The starting design is a nanobody (VHH) modelled against thioredoxin from Mycoplasmatota, a small redox protein. All structures and binding outcomes described here come from computation, not experiment. Residues are numbered sequentially along each chain, not by an antibody scheme.

Target sequence: MLREITEKEYKEQYASTQKGTYLLVFHALWCPPCRNFKHSLEELAEKDGVDIFRIDVDENRQLPGEFGVKNLPTWFIMKDGEVVEKVVGYHPYSELKEFVSKHL

Starting design: QLQLVESGGGLVQAGGSLRLSCTASGSAGSGGWFRQGPGKEREFVASIDGYEDSTYYVDSVKGRFTISRDNAKNTLYLQMNSLKSEDTAVYYCAAFVRVGYSVTRHWGKGTRVTVSS

Folding the sequences together gives this model.
Amino acid sequence: MLREITEKEYKEQYASTQKGTYLLVFHALWCPPCRNFKHSLEELAEKDGVDIFRIDVDENRQLPGEFGVKNLPTWFIMKDGEVVEKVVGYHPYSELKEFVSKHL
Amino acid sequence: QLQLVESGGGLVQAGGSLRLSCTASGSAGSGGWFRQGPGKEREFVASIDGYEDSTYYVDSVKGRFTISRDNAKNTLYLQMNSLKSEDTAVYYCAAFVRVGYSVTRHWGKGTRVTVSS
Repeated sequence: MLREITEKEYKEQYASTQKGTYLLVFHALWCPPCRNFKHSLEELAEKDGVDIFRIDVDENRQLPGEFGVKNLPTWFIMKDGEVVEKVVGYHPYSELKEFVSKHL
Repeated sequence: QLQLVESGGGLVQAGGSLRLSCTASGSAGSGGWFRQGPGKEREFVASIDGYEDSTYYVDSVKGRFTISRDNAKNTLYLQMNSLKSEDTAVYYCAAFVRVGYSVTRHWGKGTRVTVSS
């Protein structure tokens, strides 16, 4: 399931309780590759059932810094609340699935 | 190195208009405006994708602000109409630079806009 959330929601509701592999994705409204990546993320969530959390970096100022986010999109493969992999840049669905499958 | 120079800020009465300009030293196909009001964090205002002419606005400025670009001058504009006191801020131009399959942003130094009641 693909969800747009705040950093407060992530820290309070998901960071300590979300189990298994999930994605944490940082994006912005002005970011064209972020918009392209959303299509890949929607497909991954629908076809593969991967939980995905998106955080807008202009609405959420602290969490991107804590994760060392500079370029957009930047996304993380998370497992049981821990970072497994950091990836910079948009990916089409087939490549995204390949990355994520290594950690399922 | 890409350099961005903003101009057009100043003091204006509520209901008035200002046009901000941002001239880039090199080609900047996409860009935007951000602002930082007193005691607030910098927020997104508007952006334009120079390749598709797609524009995006924060809800609080829709219908009042218009972003545009003059390709011949490498200049980004923000036309601000029907100004309100809450529009008082330092306005920052940003260029959006593609780096592989990602984008980063480069900031101007800012221009102050003060809207008096």

The nanobody sits around target W30, which precedes the active-site cysteine C31. Binder F34, F44, S47, F96, V103 and R105 all contact this tryptophan. The third binding loop, CDR3, also makes backbone hydrogen bonds from Y101 to target Y90 and from V103 to target L72, while S102 between them hydrogen-bonds to target N71. Binder E41 and R105 form salt bridges with target R61 and D58, respectively, and binder Y56 hydrogen-bonds to target R35. Each design below derives from the best one so far, the working design, and is compared with it.

## Design 1: R98K, Y101M and S102V

Combining R98K, Y101M and S102V in CDR3 gives a far poorer predicted binder. Originally, R98 only grazes target P32 and P33, Y101 lies against target G89 and Y90, and S102 bonds to target N71. The variant cannot be placed reliably, so its contacts are unknown. Losing the serine hydroxyl is one possible cause, but the substitutions cannot be separated. The starting design is retained.

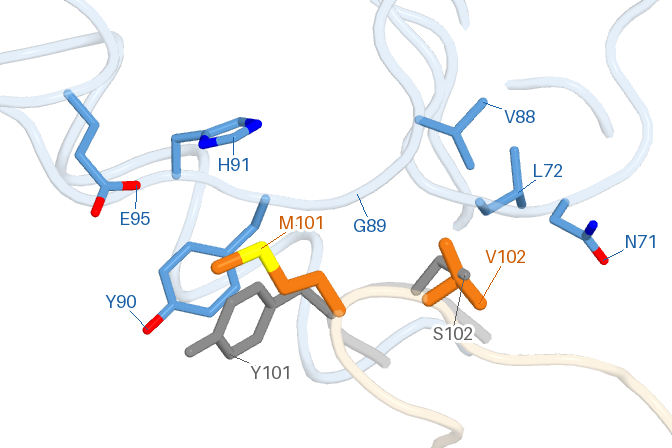
Y101M and S102V are shown near target N71, G89 and Y90, with old side chains in gray, new ones in orange and target residues in blue. Dashes in these pictures mark polar contacts in a single prediction; the discussion ignores those that don't recur across predictions.

## Design 2: Y101N

With Y101N alone, the nanobody ranks better. Asparagine keeps the contacts with target G89 and Y90, including the backbone pairing, and adds a hydrogen bond to the Y90 backbone. Its short amide side chain may suit this accessible stretch of main chain. A salt bridge also appears between binder D49 and target R35. Y101N is carried forward in the new working design.

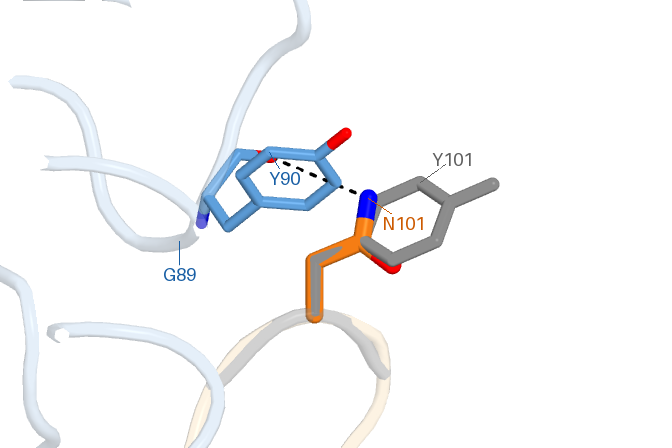
Y101N is shown beside target G89 and Y90.

## Design 3: S47V, S102T and T104Y

This design pairs S47V, just before CDR2, with S102T and T104Y in CDR3, and ranks far worse. In the working design, S47 contacts target W30, S102 bonds to target N71, and T104 brushes target K70 and N71. All three replacements add bulk, so crowding is plausible, although no dependable model of the complex is available to show it. None is kept.

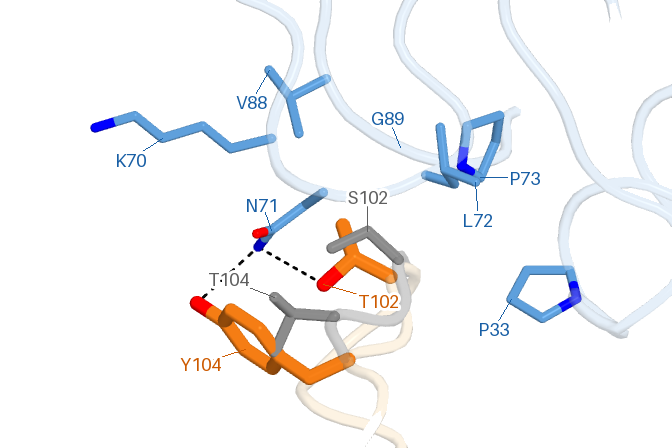
S102T and T104Y appear with target K70, N71 and L72.

## Design 4: D49I

The CDR2 substitution D49I makes a much poorer predicted binder and is discarded. Aspartate pairs with the positive charge of target R35, which the branched, nonpolar isoleucine cannot do. The variant's position on the target is uncertain, so a preference for an acidic or small polar residue here remains an inference.

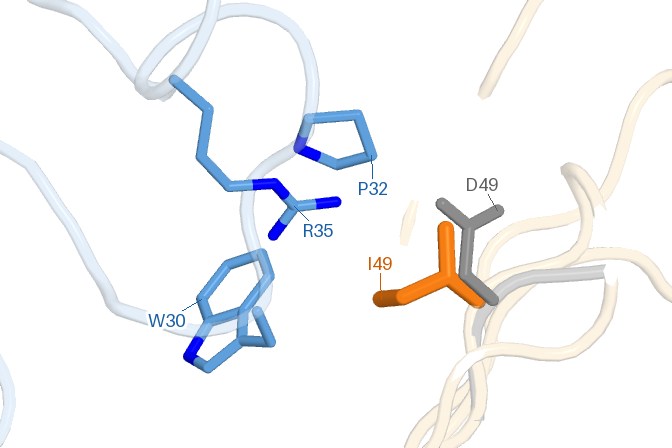
D49I is overlaid on the earlier design's pose, near target W30, P32 and R35.

## Design 5: N101R

N101R in CDR3 leaves the ranking about the same. Arginine preserves the packing against target G89 and Y90 and the backbone pairing. It gives up asparagine's extra hydrogen bond but reaches target E95 to form a salt bridge, while the bridge from binder D49 to target R35 disappears. These changes may roughly cancel. The working design keeps N101.

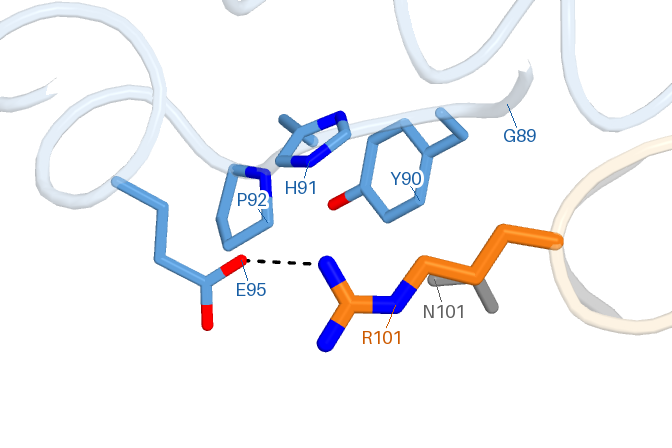
N101R is drawn with target G89, Y90 and E95.

## Design 6: F96W, N101V and S102L

Together, the CDR3 substitutions F96W, N101V and S102L rank far worse. They enlarge the ring that meets target W30 and remove the polar side chains facing target Y90 and N71. Either crowding or lost hydrogen bonding could be responsible, but the prediction settles on no trustworthy arrangement. The working design is unchanged.

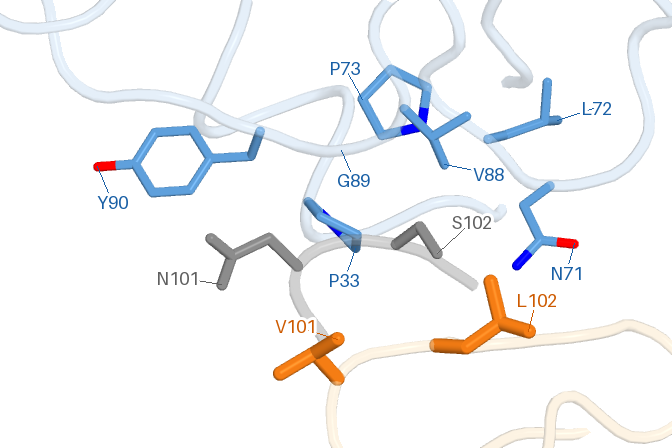
N101V and S102L are superimposed on the earlier design's pose, beside target N71, G89 and Y90.

## Design 7: F96L

F96L, near the start of CDR3, yields a far better predicted binder. Phenylalanine rests against target W30, whereas leucine contacts both W30 and C31. Binder A94 now meets target W30 as well, and binder F34 reaches target D58. In exchange, binder F44 loses target L29 and binder V103 loses target W30.

The smaller, more flexible leucine probably lets the tryptophan settle more snugly into the nanobody while keeping its surroundings hydrophobic. F96L joins Y101N in the working design.

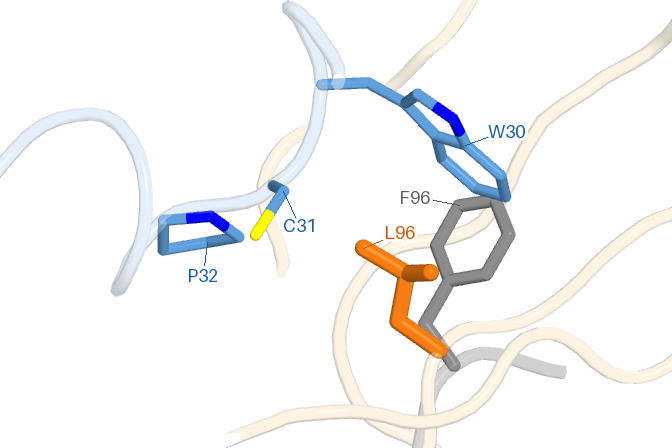
F96L is shown next to target W30, C31 and P32.

## Design 8: G29Y, Y51S and T104E

With G29Y in CDR1, Y51S in CDR2 and T104E in CDR3, the design ranks better. G29 has no persistent target contact, but the new tyrosine lies against target P32, and aromatic rings often pack well on proline. Binder D49 also gains contact with that proline. Position 104 exchanges packing against target N71 for a salt bridge with target K70, while position 51 has no lasting contact in either form.

No single substitution can be credited from this comparison. All three enter the working design.

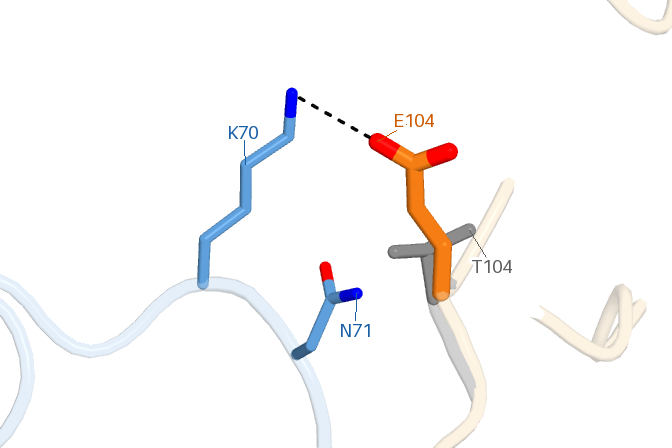
T104E appears alongside target K70 and N71.

## Design 9: L96F, N101Y and E104T

Restoring three starting residues through L96F, N101Y and E104T produces a far poorer predicted binder. Position 96 loses target C31, position 101 loses its extra bond to target Y90, and position 104 loses its bridge to target K70. Packing also shifts back toward the starting arrangement, with binder A94 leaving target W30 and binder V103 returning to it. That shift suggests a role for phenylalanine, without isolating it. The reversions are dropped.

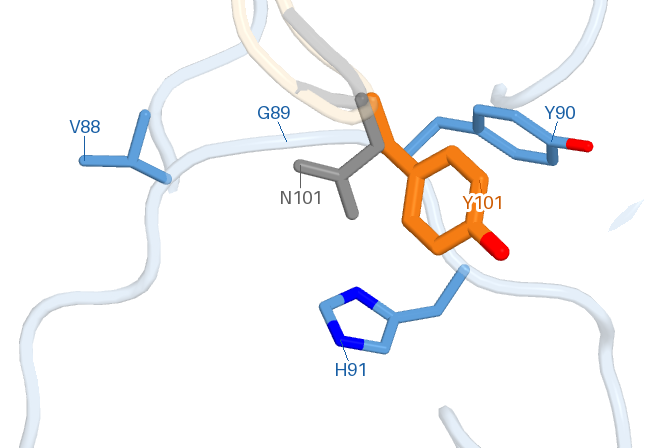
N101Y is drawn with target V88, G89, Y90 and H91.

## Design 10: G50F, L96F and V103L

G50F in CDR2, combined with L96F and V103L in CDR3, ranks far worse. Neither residue at position 50 contacts the target consistently. L103 retains the backbone bond to target L72 and the contact with P33, but packs against target W30 in place of L72. F96 again lacks contact with target C31, and binder A94 and F34 lose target W30 and D58, respectively. Disturbed central packing is a likely explanation, and the working design stands.

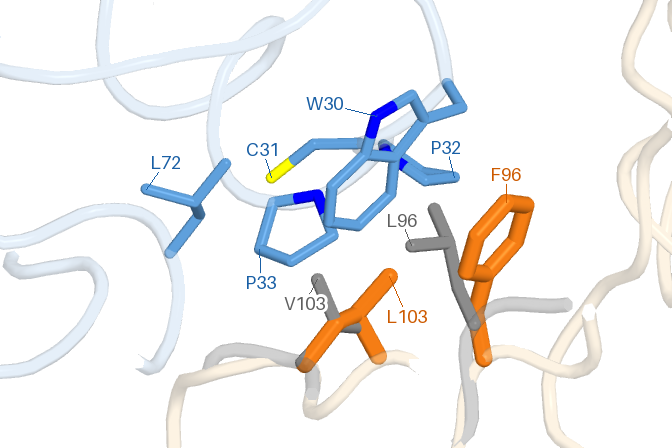
V103L and L96F are shown among target W30, C31, P33 and L72.

## Design 11: G32F, N101L and V103F

The design carrying G32F in CDR1 with N101L and V103F in CDR3 is a much poorer predicted binder. G32 lies just within reach of target W30, and V103 fits against target P33 and L72, so neither site may have room for a phenyl ring. Leucine also lacks the amide with which N101 bonds to target Y90. No reliable bound structure emerges to test these explanations, and the set is not adopted.

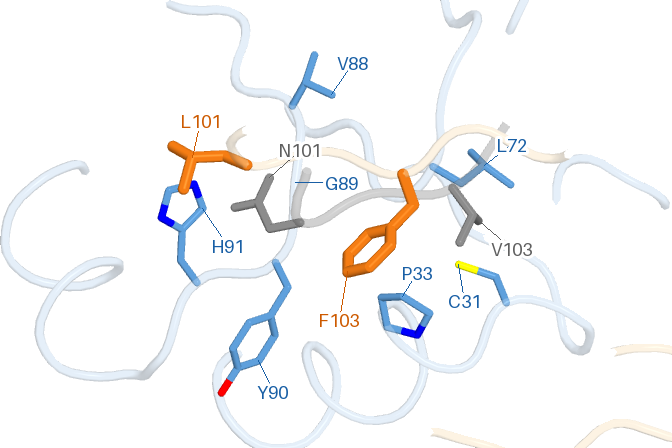
N101L and V103F appear near target P33, L72, G89 and Y90.

## Design 12: D49I

D49I, now applied to the working design that contains Y29 and L96, ranks far worse. Isoleucine keeps the contact with target P32 and adds one with W30, but the salt bridge to target R35 is gone, and binder F44 loses target W30.

Design 5 loses the same bridge without an overall penalty, so charge may be only part of the explanation. Isoleucine may also disturb the packing around the tryptophan. D49 stays.

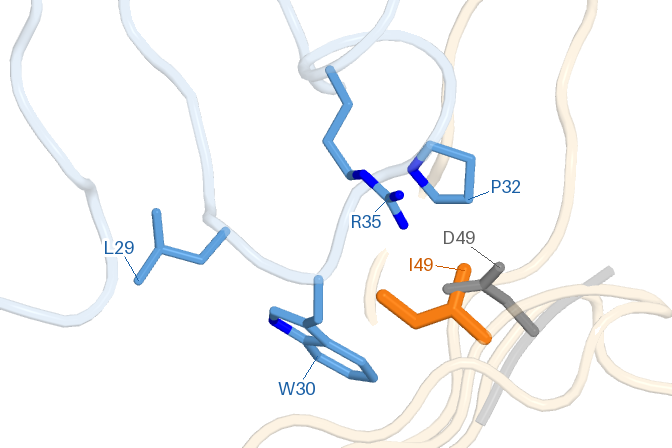
D49I is drawn with target L29, W30, P32 and R35.

## Design 13: N101Y, S102G and E104T

Introducing N101Y, S102G and E104T into CDR3 gives a far poorer predicted binder. Y101 retains only the backbone pairing with target Y90, G102 loses the hydrogen bond to target N71, and T104 cannot form a salt bridge with target K70. Glycine may also loosen the loop. Since L96 is still present, the result suggests that this segment matters in its own right. The working design is retained.

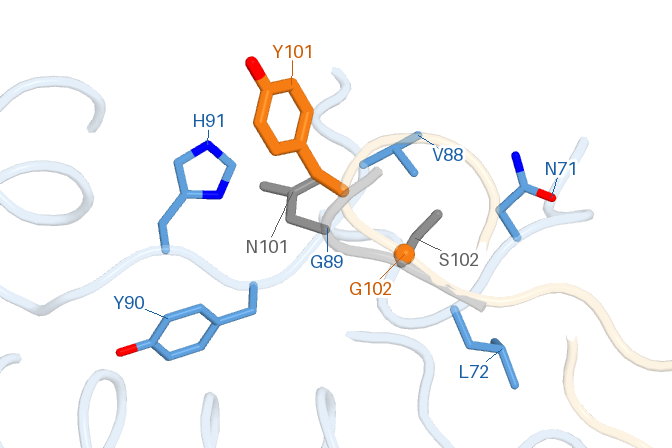
N101Y and S102G are shown beside target N71, L72, G89 and Y90.

## Design 14: V103M

The single CDR3 substitution V103M ranks worse. Methionine keeps the contact with target P33 and the backbone bond to target L72, but no longer packs against L72. Elsewhere, binder S30 gains contact with target W30, and binder R42 loses its backbone hydrogen bond to target R61. Compact, branched valine seems to fit this hydrophobic patch better than a long, flexible chain, and it is kept.

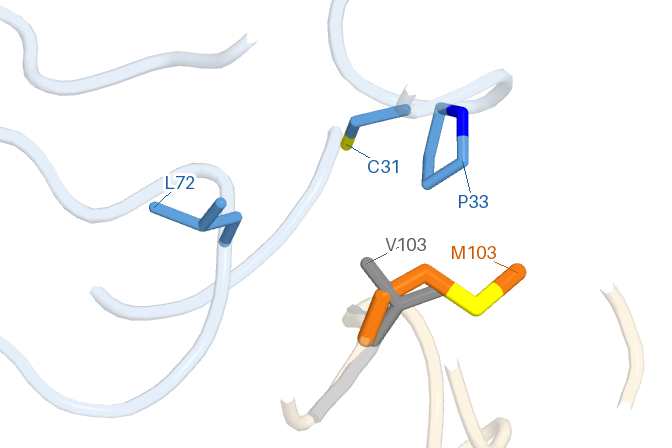
V103M appears with target C31, P33 and L72.

## Design 15: L96F

On its own, L96F makes the nanobody a far poorer predicted binder. Phenylalanine still touches target W30 but not C31, and binder Y29, F34 and A94 lose their contacts with target P32, D58 and W30, respectively. Regained contacts from binder Y56 to target R35 and from binder V103 to target W30 do not compensate.

This mirrors design 7 and suggests that L96F could account for much of the decline in designs 9 and 10. Leucine remains.

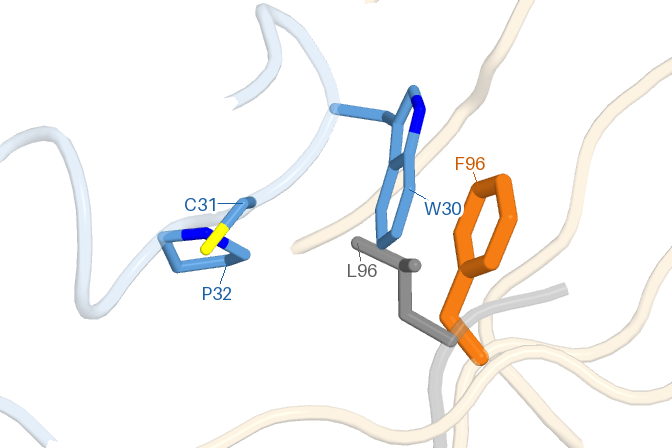
L96F is shown against target W30, C31 and P32.

## Design 16: E104S

With E104S in CDR3, the design ranks about level with the working design. The salt bridge to target K70 disappears, and serine only skims target N71. The bridge therefore seems to add little, as is common for surface charge pairs that compete with water. The gain in design 8 may owe more to its other substitutions or to the removal of threonine. E104 is retained.

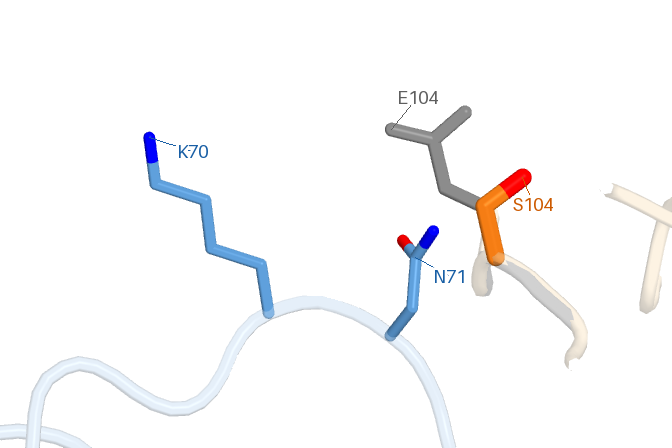
E104S is drawn beside target K70 and N71.

## Design 17: A95Q, S102G and R105H

The CDR3 combination of A95Q, S102G and R105H ranks far worse and is not kept. In the working design, A95 makes only marginal contact with target W30, S102 bonds to target N71, and R105 lies against target W30 and L72 while pairing with D58. Histidine, shorter and mostly neutral, is unlikely to fill both of arginine's roles. However, the variant has no well-defined placement, and any of the three changes could contribute.

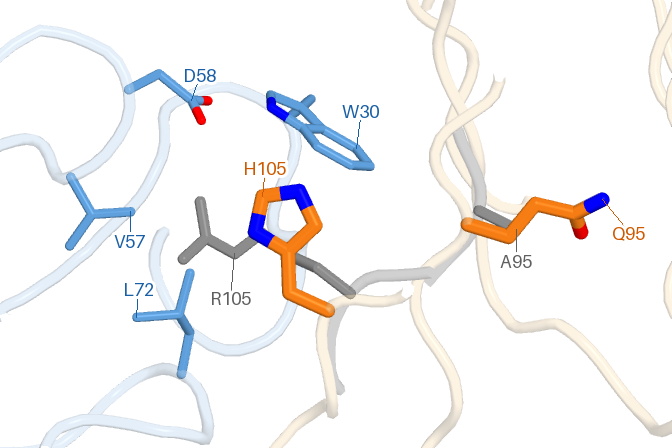
R105H and A95Q appear with target W30, V57, D58 and L72.

## The final design and what the target favors

The best design overall is design 8, which carries G29Y, Y51S, F96L, Y101N and T104E. It is a far better predicted binder than the starting design, and its interface is modelled with confidence.

Final design: QLQLVESGGGLVQAGGSLRLSCTASGSAYSGGWFRQGPGKEREFVASIDGSEDSTYYVDSVKGRFTISRDNAKNTLYLQMNSLKSEDTAVYYCAALVRVGNSVERHWGKGTRVTVSS

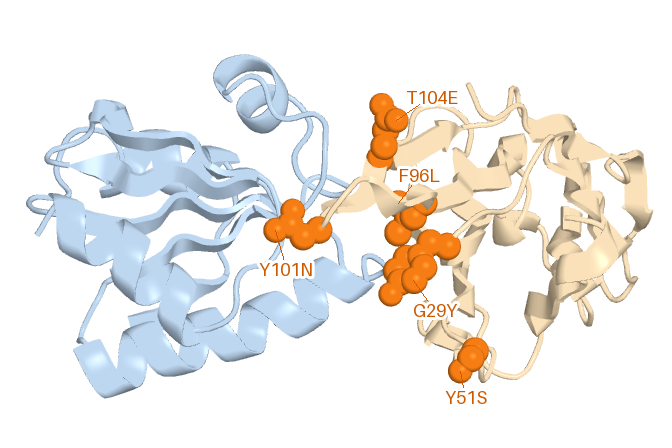
The whole final complex is shown with the target in pale blue, the binder in pale orange and the side chains that differ from the start as orange spheres.

The predictions favor a close fit around target W30, formed by binder F34, F44, S47, A94, L96 and R105, with R105 also pairing with target D58. The clearest preference is for a medium-sized aliphatic side chain at binder position 96, where leucine ranks far above phenylalanine. At position 49, facing target R35, aspartate is strongly preferred to isoleucine.

Along CDR3, the favored designs pair their backbone with target L72 and Y90, and have a compact valine at 103 and either asparagine or arginine at 101. A small hydrogen-bonding serine at 102 and a tyrosine at 29 against target P32 also appear useful, though neither is tested alone. Position 104 accepts glutamate or serine.

The predictions argue against phenylalanine at 96, isoleucine at 49 and methionine at 103. Combinations that replace S102 or add bulk at binder positions 32, 47 or 95 beside target W30 also rank far worse, although their individual effects remain unresolved.